# Nanobody variants against a Streptomyces FlgD Ig-like domain-containing protein

Target sequence: MALDTRNDYEPDEKPSFRMRATNTSSTHCKADFGPKAAVLTIQNDSAEVVWSSKDCPRPGQDLVLNVPAKSAISHTVEWDRTRSEPKCATPPAGRVPAGTYLVELRFPGEPVKPQSFVLKKG

Starting nanobody: QVQLQESGGGLVQAGGSLRLSCAASGSIAGAAKLGWYRQAPGKQRELLASIFSYDVIIYADSVKDRFTISRDNAKNTVYLQINSLKPEDTAVYYCNSILRIGERRRDTYWGQGTQVTVSS

Modelled complex:
Amino acid sequence: MALDTRNDYEPDEKPSFRMRATNTSSTHCKADFGPKAAVLTIQNDSAEVVWSSKDCPRPGQDLVLNVPAKSAISHTVEWDRTRSEPKCATPPAGRVPAGTYLVELRFPGEPVKPQSFVLKKG
Amino acid sequence: QVQLQESGGGLVQAGGSLRLSCAASGSIAGAAKLGWYRQAPGKQRELLASIFSYDVIIYADSVKDRFTISRDNAKNTVYLQINSLKPEDTAVYYCNSILRIGERRRDTYWGQGTQVTVSS
């Protein structure tokens, strides 16, 4: 499992995070890309969590996909730059400020190295 | 409570180098972030370099070619190597540590700072 994002984003762009599951075996397997199974978490440059995919997932976003033998599959999540709070609590209003952020992926199995990205000033 | 103590500052001529150290009174191995900042008189505190989990290191653009952050978990010490110093680098340099104390809770600790003065 790998996590990709661009190095930086212009103010009018939504950051996107691509999760890639690679099956090196000779049999098919399944990967769960649902927001509570493949948990994305975004931190600011003070290591504060500003958003997580598990905080307020929309109903019906479960996504278990087959990964064919010796192949890879990906799923991309876009972020609208707003904060989230656990259990759908009301977050602070407005978009997060420009600056450097870290996106982490928690997924069963191998550790996934976090990725940094920059939200450019408008 | 973690206490942080910076050292290694001083007076240096332009073009010179210093190695700043930040000794912690407790473990830094599990920190959410370790960082170095500076503050010149009359200016806002400026983030220079960070180490996040999994040793993801991020530098401010202004210093990324001259400064190097590192750590030694066995000694509970964070370092900042500062090279090719310019008079504009004159400031008090601070380290900080941000520890995870829950899923979203953080404790932030700052050192007292060490003065770096770069003469022309």

The site on the target, a Streptomyces FlgD Ig-like domain-containing protein, included an acid-rich stretch from Gln43 to Asp55, the Ser84 to Pro86 loop, a strand bearing Thr100, Leu102 and Glu104, and the segment from Pro111 to Ser116. Numbering is sequential along each chain and follows no antibody scheme. All structures and binding effects described here were predicted by computer, and none was measured experimentally. The starting nanobody served as the first lead.

## I58T/E103Q

In the binder, Ile58 of CDR2 rested against target Thr100 and Ser116, and Glu103 of CDR3 formed a salt bridge with target Lys54. Replacing them with threonine and glutamine left predicted affinity about the same, and the current lead was kept. Thr58 still reached target Thr100, while Gln103 only grazed target Val49 and Lys54. Neither the salt bridge nor the Ser116 contact appeared essential.

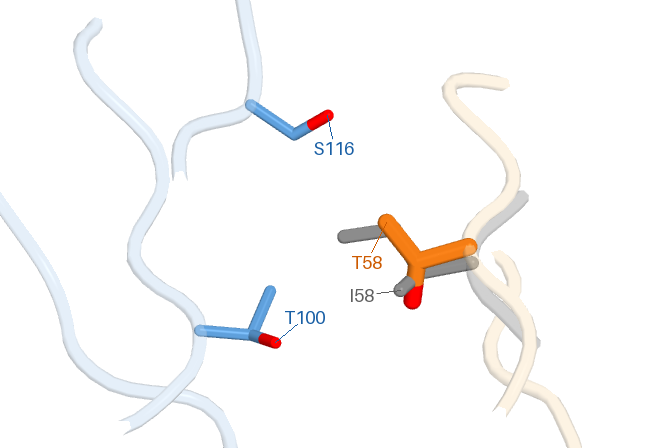
I58T beside target Thr100 and Ser116, with the old side chain in gray, the new one in orange and target residues in blue. Throughout, dashed lines are the polar contacts of just the one model drawn; the description keeps to bonds found in a majority of the models.

## R104S/R106W

Both replacements removed CDR3 arginines. Arg104 lay against target Val49 and Pro86 and paired with Asp55, while binder Arg106 hydrogen-bonded to the backbone of target Ala47. The variant was predicted to bind far worse and was dropped. It could not be placed reliably on the target. Losing long, positive side chains beside an acidic surface was a plausible cause.

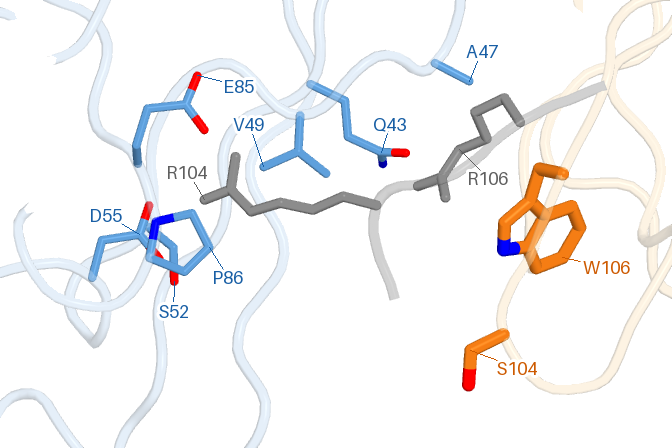
R104S/R106W laid onto the earlier design's pose, near target Ala47, Val49, Asp55 and Pro86.

## Y54T/R100K

Tyr54 in CDR2 leaned on target Pro111 and Pro114, and Arg100 in CDR3 brushed target Gln43. With threonine and lysine in their places, predicted affinity decreased, so the current lead stayed. Thr54 touched target Glu104 and Pro114 but missed Pro111, and Lys100 found no stable partner. Binder Ser53 also lost its hydrogen bond to target Glu104. Aromatic rings stack well on prolines, and threonine was probably too small to cover this patch.

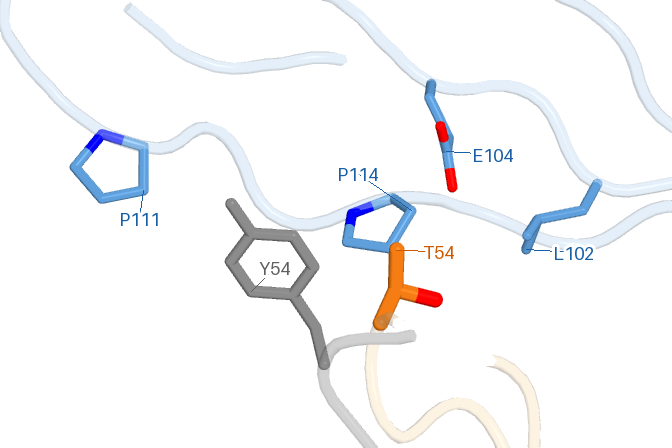
Y54T with target Leu102, Glu104, Pro111 and Pro114.

## I58Y/E103N

Tyrosine replaced binder Ile58, which touched target Thr100 and Ser116, and asparagine replaced binder Glu103, the partner of target Lys54. This was a far poorer predicted binder and was set aside. No dependable binding geometry emerged. The bulky ring may have crowded the target strands, although its effect could not be separated from that of the asparagine.

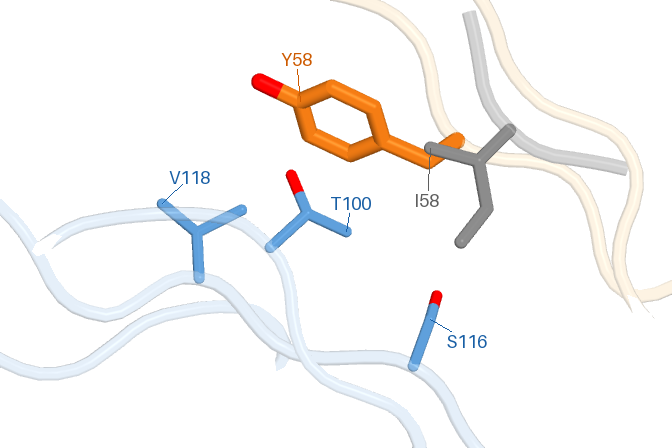
I58Y with target Thr100, Ser116 and Val118.

## Y54E/R104G

Binder Tyr54, on target Pro111 and Pro114, became glutamate, and binder Arg104, on target Val49, Asp55 and Pro86, became glycine. Predicted affinity decreased sharply, and neither replacement was kept. The modelled complex was too uncertain to show contacts. Removing large side chains while making the binder more negative probably suited this acidic site poorly.

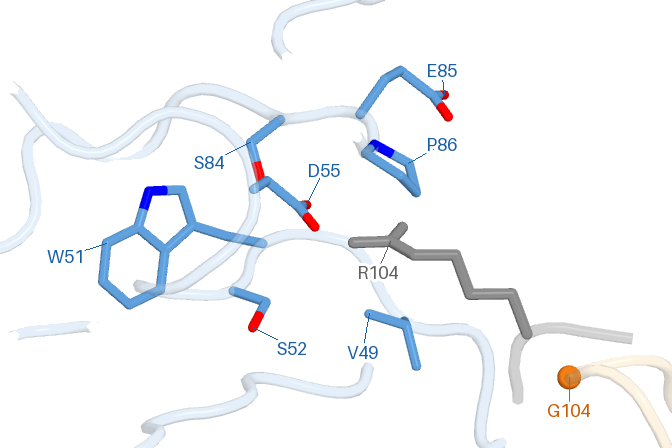
R104G laid onto the earlier design's pose, near target Val49, Asp55, Glu85 and Pro86.

## F52S/I58L

Within CDR2, serine replaced Phe52, which covered target Asp45, Ala47 and Leu102, and leucine replaced Ile58, next to target Thr100 and Ser116. The variant was predicted to bind much worse and was discarded. Its position on the target was unresolved. Serine may have left a gap where the ring had been, though the altered branching at position 58 could also have mattered.

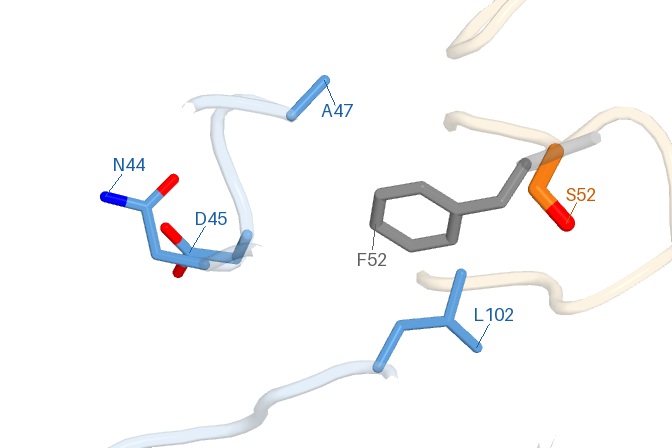
F52S with target Asn44, Asp45, Ala47 and Leu102.

## F52I/R104S

Here binder Phe52, over target Asp45, Ala47 and Leu102, became isoleucine, and binder Arg104, salt-bridged to target Asp55, became serine. The result was a much poorer predicted binder, leaving the current lead in place. No trustworthy arrangement of the chains was found. Keeping position 52 hydrophobic was apparently insufficient when both the ring and Arg104 were gone.

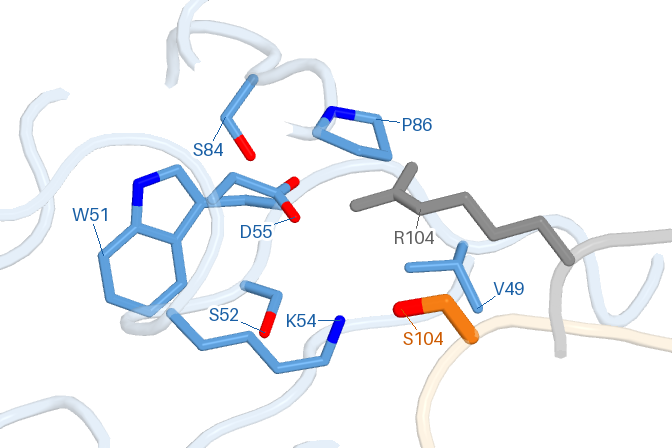
R104S with target Val49, Lys54, Asp55 and Pro86.

## A32H/F52N

Histidine replaced Ala32 in CDR1, which skimmed target Ala47, and asparagine replaced binder Phe52, which met target Asp45, Ala47 and Leu102. Predicted affinity decreased greatly, and the pair was not retained. The new contacts could not be assigned with confidence. Asparagine may have been too short to reach target Leu102, or histidine too large for its space.

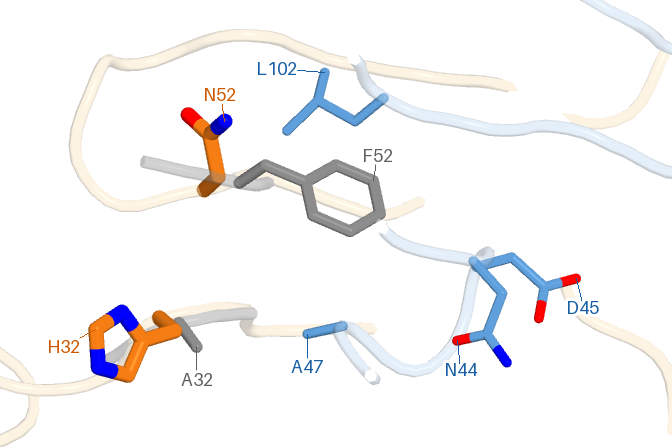
A32H/F52N laid onto the earlier design's pose, near target Asn44, Asp45, Ala47 and Leu102.

## Y54W/V56I

Both replacements enlarged CDR2 side chains. Tyr54 had touched target Pro111 and Pro114, and binder Val56 had touched target Leu102, Lys113 and Pro114. The variant was predicted to bind better and became the current lead. Trp54 spread across target Pro111, Val112, Lys113 and Pro114, while Ile56 held on to target Leu102 and Pro114. Wider aromatic coverage of the loop was the likely benefit, but neither replacement was tested alone.

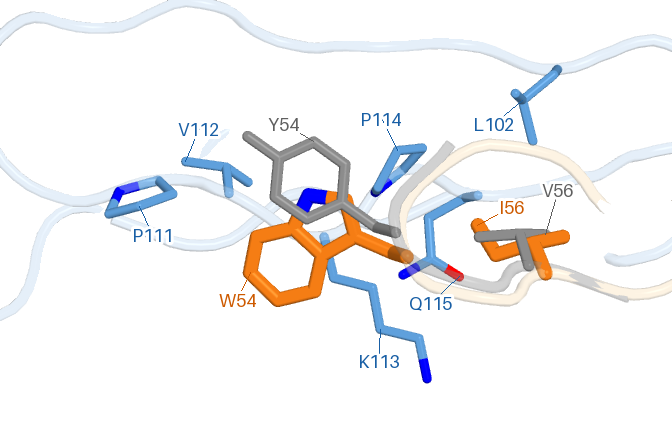
Y54W/V56I with target Leu102 and Pro111 through Gln115.

## I56Y/R106N

In the current lead, Ile56 sat on target Leu102 and Pro114, and Arg106 hydrogen-bonded to the backbone of target Ser46 while lying along Ala47 and Glu48. Replacing them with tyrosine and asparagine gave a far poorer predicted binder, which was dropped. Tyr56 added contact with target Gln115 and hydrogen bonding to Ser116, and Asn106 bonded to the backbone of target Ala47. However, the arginine's packing disappeared, as did the links from binder Ser53, Trp54 and Arg100 to target Glu104, Lys113 and Gln43, respectively. These losses seemingly outweighed the new hydrogen bonds.

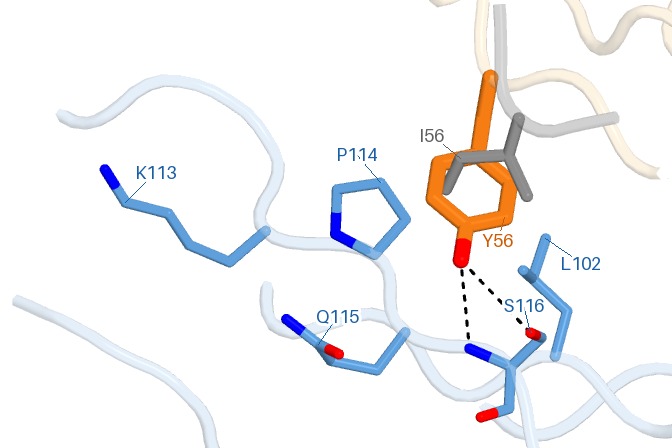
I56Y with target Leu102, Pro114, Gln115 and Ser116.

## I58N/R106W

Binder Ile58, then touching target Thr100, became asparagine, and binder Arg106, along target Ser46 to Glu48, became tryptophan. Predicted affinity decreased steeply, and the current lead stood. Asn58 still met target Thr100, and Trp106 lay over target Ala47 to Val49, bonding to the Ala47 backbone. Elsewhere, binder Phe52 and Arg100 lost contacts with target Ala47. The indole's packing may not have compensated for removing a positive charge near target Glu48, though Asn58 could have contributed too.

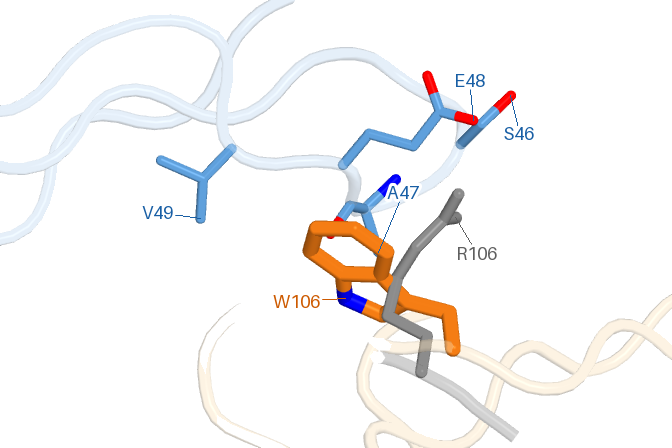
R106W with target Ser46, Ala47, Glu48 and Val49.

## W54V/R106H

Valine replaced binder Trp54, which spanned target Pro111 to Pro114, and histidine replaced binder Arg106 beside target Ser46 to Glu48. This variant was predicted to bind worse and was not carried forward. Val54 touched target Glu104, Val112 and Pro114 but no longer Pro111 or Lys113. His106 hardly reached the target loop, and binder Ser53 lost its bond to target Glu104. Both new side chains were probably too short to preserve the fit.

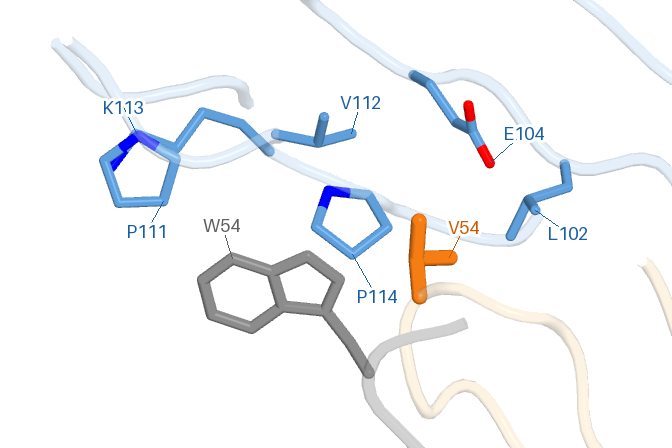
W54V with target Glu104 and Pro111 through Pro114.

## S53T/I101T

Threonine replaced both Ser53 in CDR2, which hydrogen-bonded to target Glu104, and Ile101 in CDR3, which had no consistent target contact. Predicted affinity increased, making this the current lead. Thr53 made only glancing contact with target Glu104 and Pro114, Thr101 gained no steady partner, and binder Phe52 lost touch with target Ala47. The contacts did not explain the improvement.

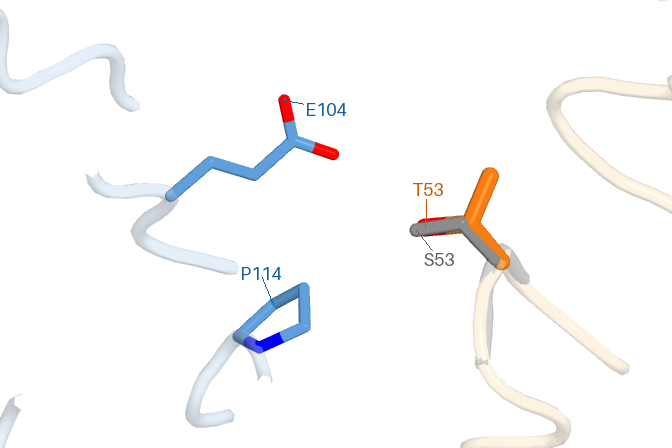
S53T with target Glu104 and Pro114.

## F52R/E103Y

Binder Phe52, then against target Asp45 and Leu102, became arginine. Binder Glu103, paired with target Lys54 but also close to the like-charged Asp55, became tyrosine. The variant was a better predicted binder and took over as the current lead.

Arg52 hydrogen-bonded to target Gln43 and the Asn44 backbone while resting on Ala47 and Leu102. Tyr103 lay against target Lys54 and hydrogen-bonded to Asp55. Target Glu104 gained a hydrogen bond from binder Thr53 and a salt bridge from binder Arg100, although binder Arg104 lost a salt bridge to target Glu85. Arginine probably supplied the ring's bulk along with a polar tip, and tyrosine may have relieved charge repulsion. Their separate contributions remained unknown.

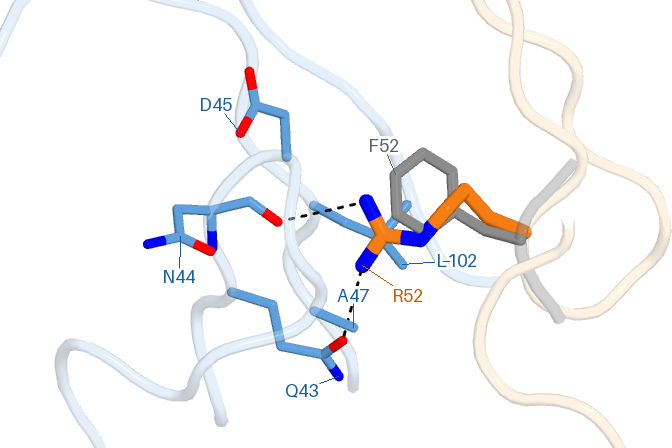
F52R with target Gln43, Asn44, Asp45, Ala47 and Leu102.

## T53R/R104N

Arginine replaced binder Thr53, which hydrogen-bonded to target Glu104. Asparagine replaced binder Arg104, which bonded to the backbones of target Val49 and Ser84, touched Pro86 and paired with Asp55. Predicted affinity decreased, and the current lead was retained. Arg53 scarcely met target Glu104, which lost its salt bridge to binder Arg100, and Asn104 held only target Val49. Asparagine likely lacked the necessary reach and charge, while placing an arginine near an acid did not by itself create a salt bridge.

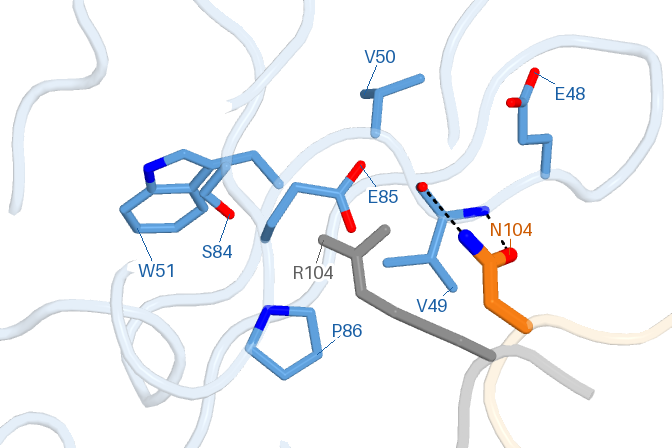
R104N with target Val49, Ser84, Glu85 and Pro86.

## Final design: F52R/S53T/Y54W/V56I/I101T/E103Y

The best design combined Y54W/V56I, S53T/I101T and F52R/E103Y. It was predicted to bind far better than the starting nanobody, and its interface was modelled with confidence.

Final sequence: QVQLQESGGGLVQAGGSLRLSCAASGSIAGAAKLGWYRQAPGKQRELLASIRTWDIIIYADSVKDRFTISRDNAKNTVYLQINSLKPEDTAVYYCNSILRTGYRRRDTYWGQGTQVTVSS

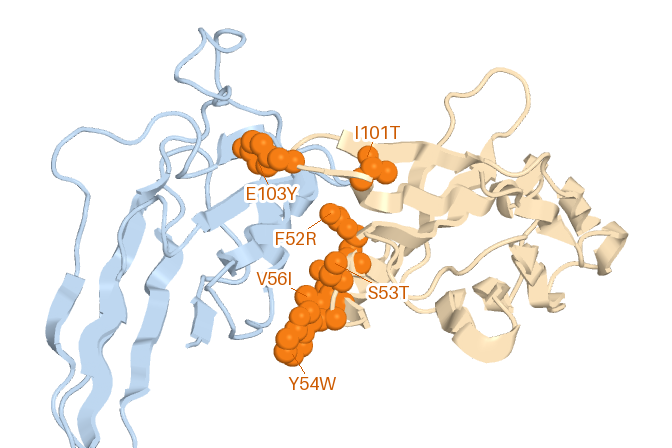
The whole final complex, with the target in pale blue, the binder in pale orange and side chains that differ from the start as orange spheres.

## What the predictions favored

In CDR2, the predictions favored a large aromatic residue at position 54 over target Pro111 to Pro114, with a branched aliphatic residue at 56 against target Leu102. Position 52 suited a large side chain, and arginine offered both packing and hydrogen bonds. A small hydroxyl residue fitted at 53 beside target Glu104, and position 58 accommodated the beta-branched isoleucine or threonine.

In CDR3, they favored arginines at 100, 104 and 106, facing target Glu104, Asp55 and the Ser46 to Glu48 loop, respectively, with a neutral tyrosine at 103. Binder Lys33, Leu47 and Ile98 also contacted the target's Asp45 to Ala47 loop but were never varied.

Predicted affinity decreased in every variant that replaced one of those CDR3 arginines or shrank position 52 or 54, so these were the changes to avoid. New local contacts were no guarantee of a gain when neighboring ones were lost. Because all replacements came in pairs, each single-position preference remained an inference.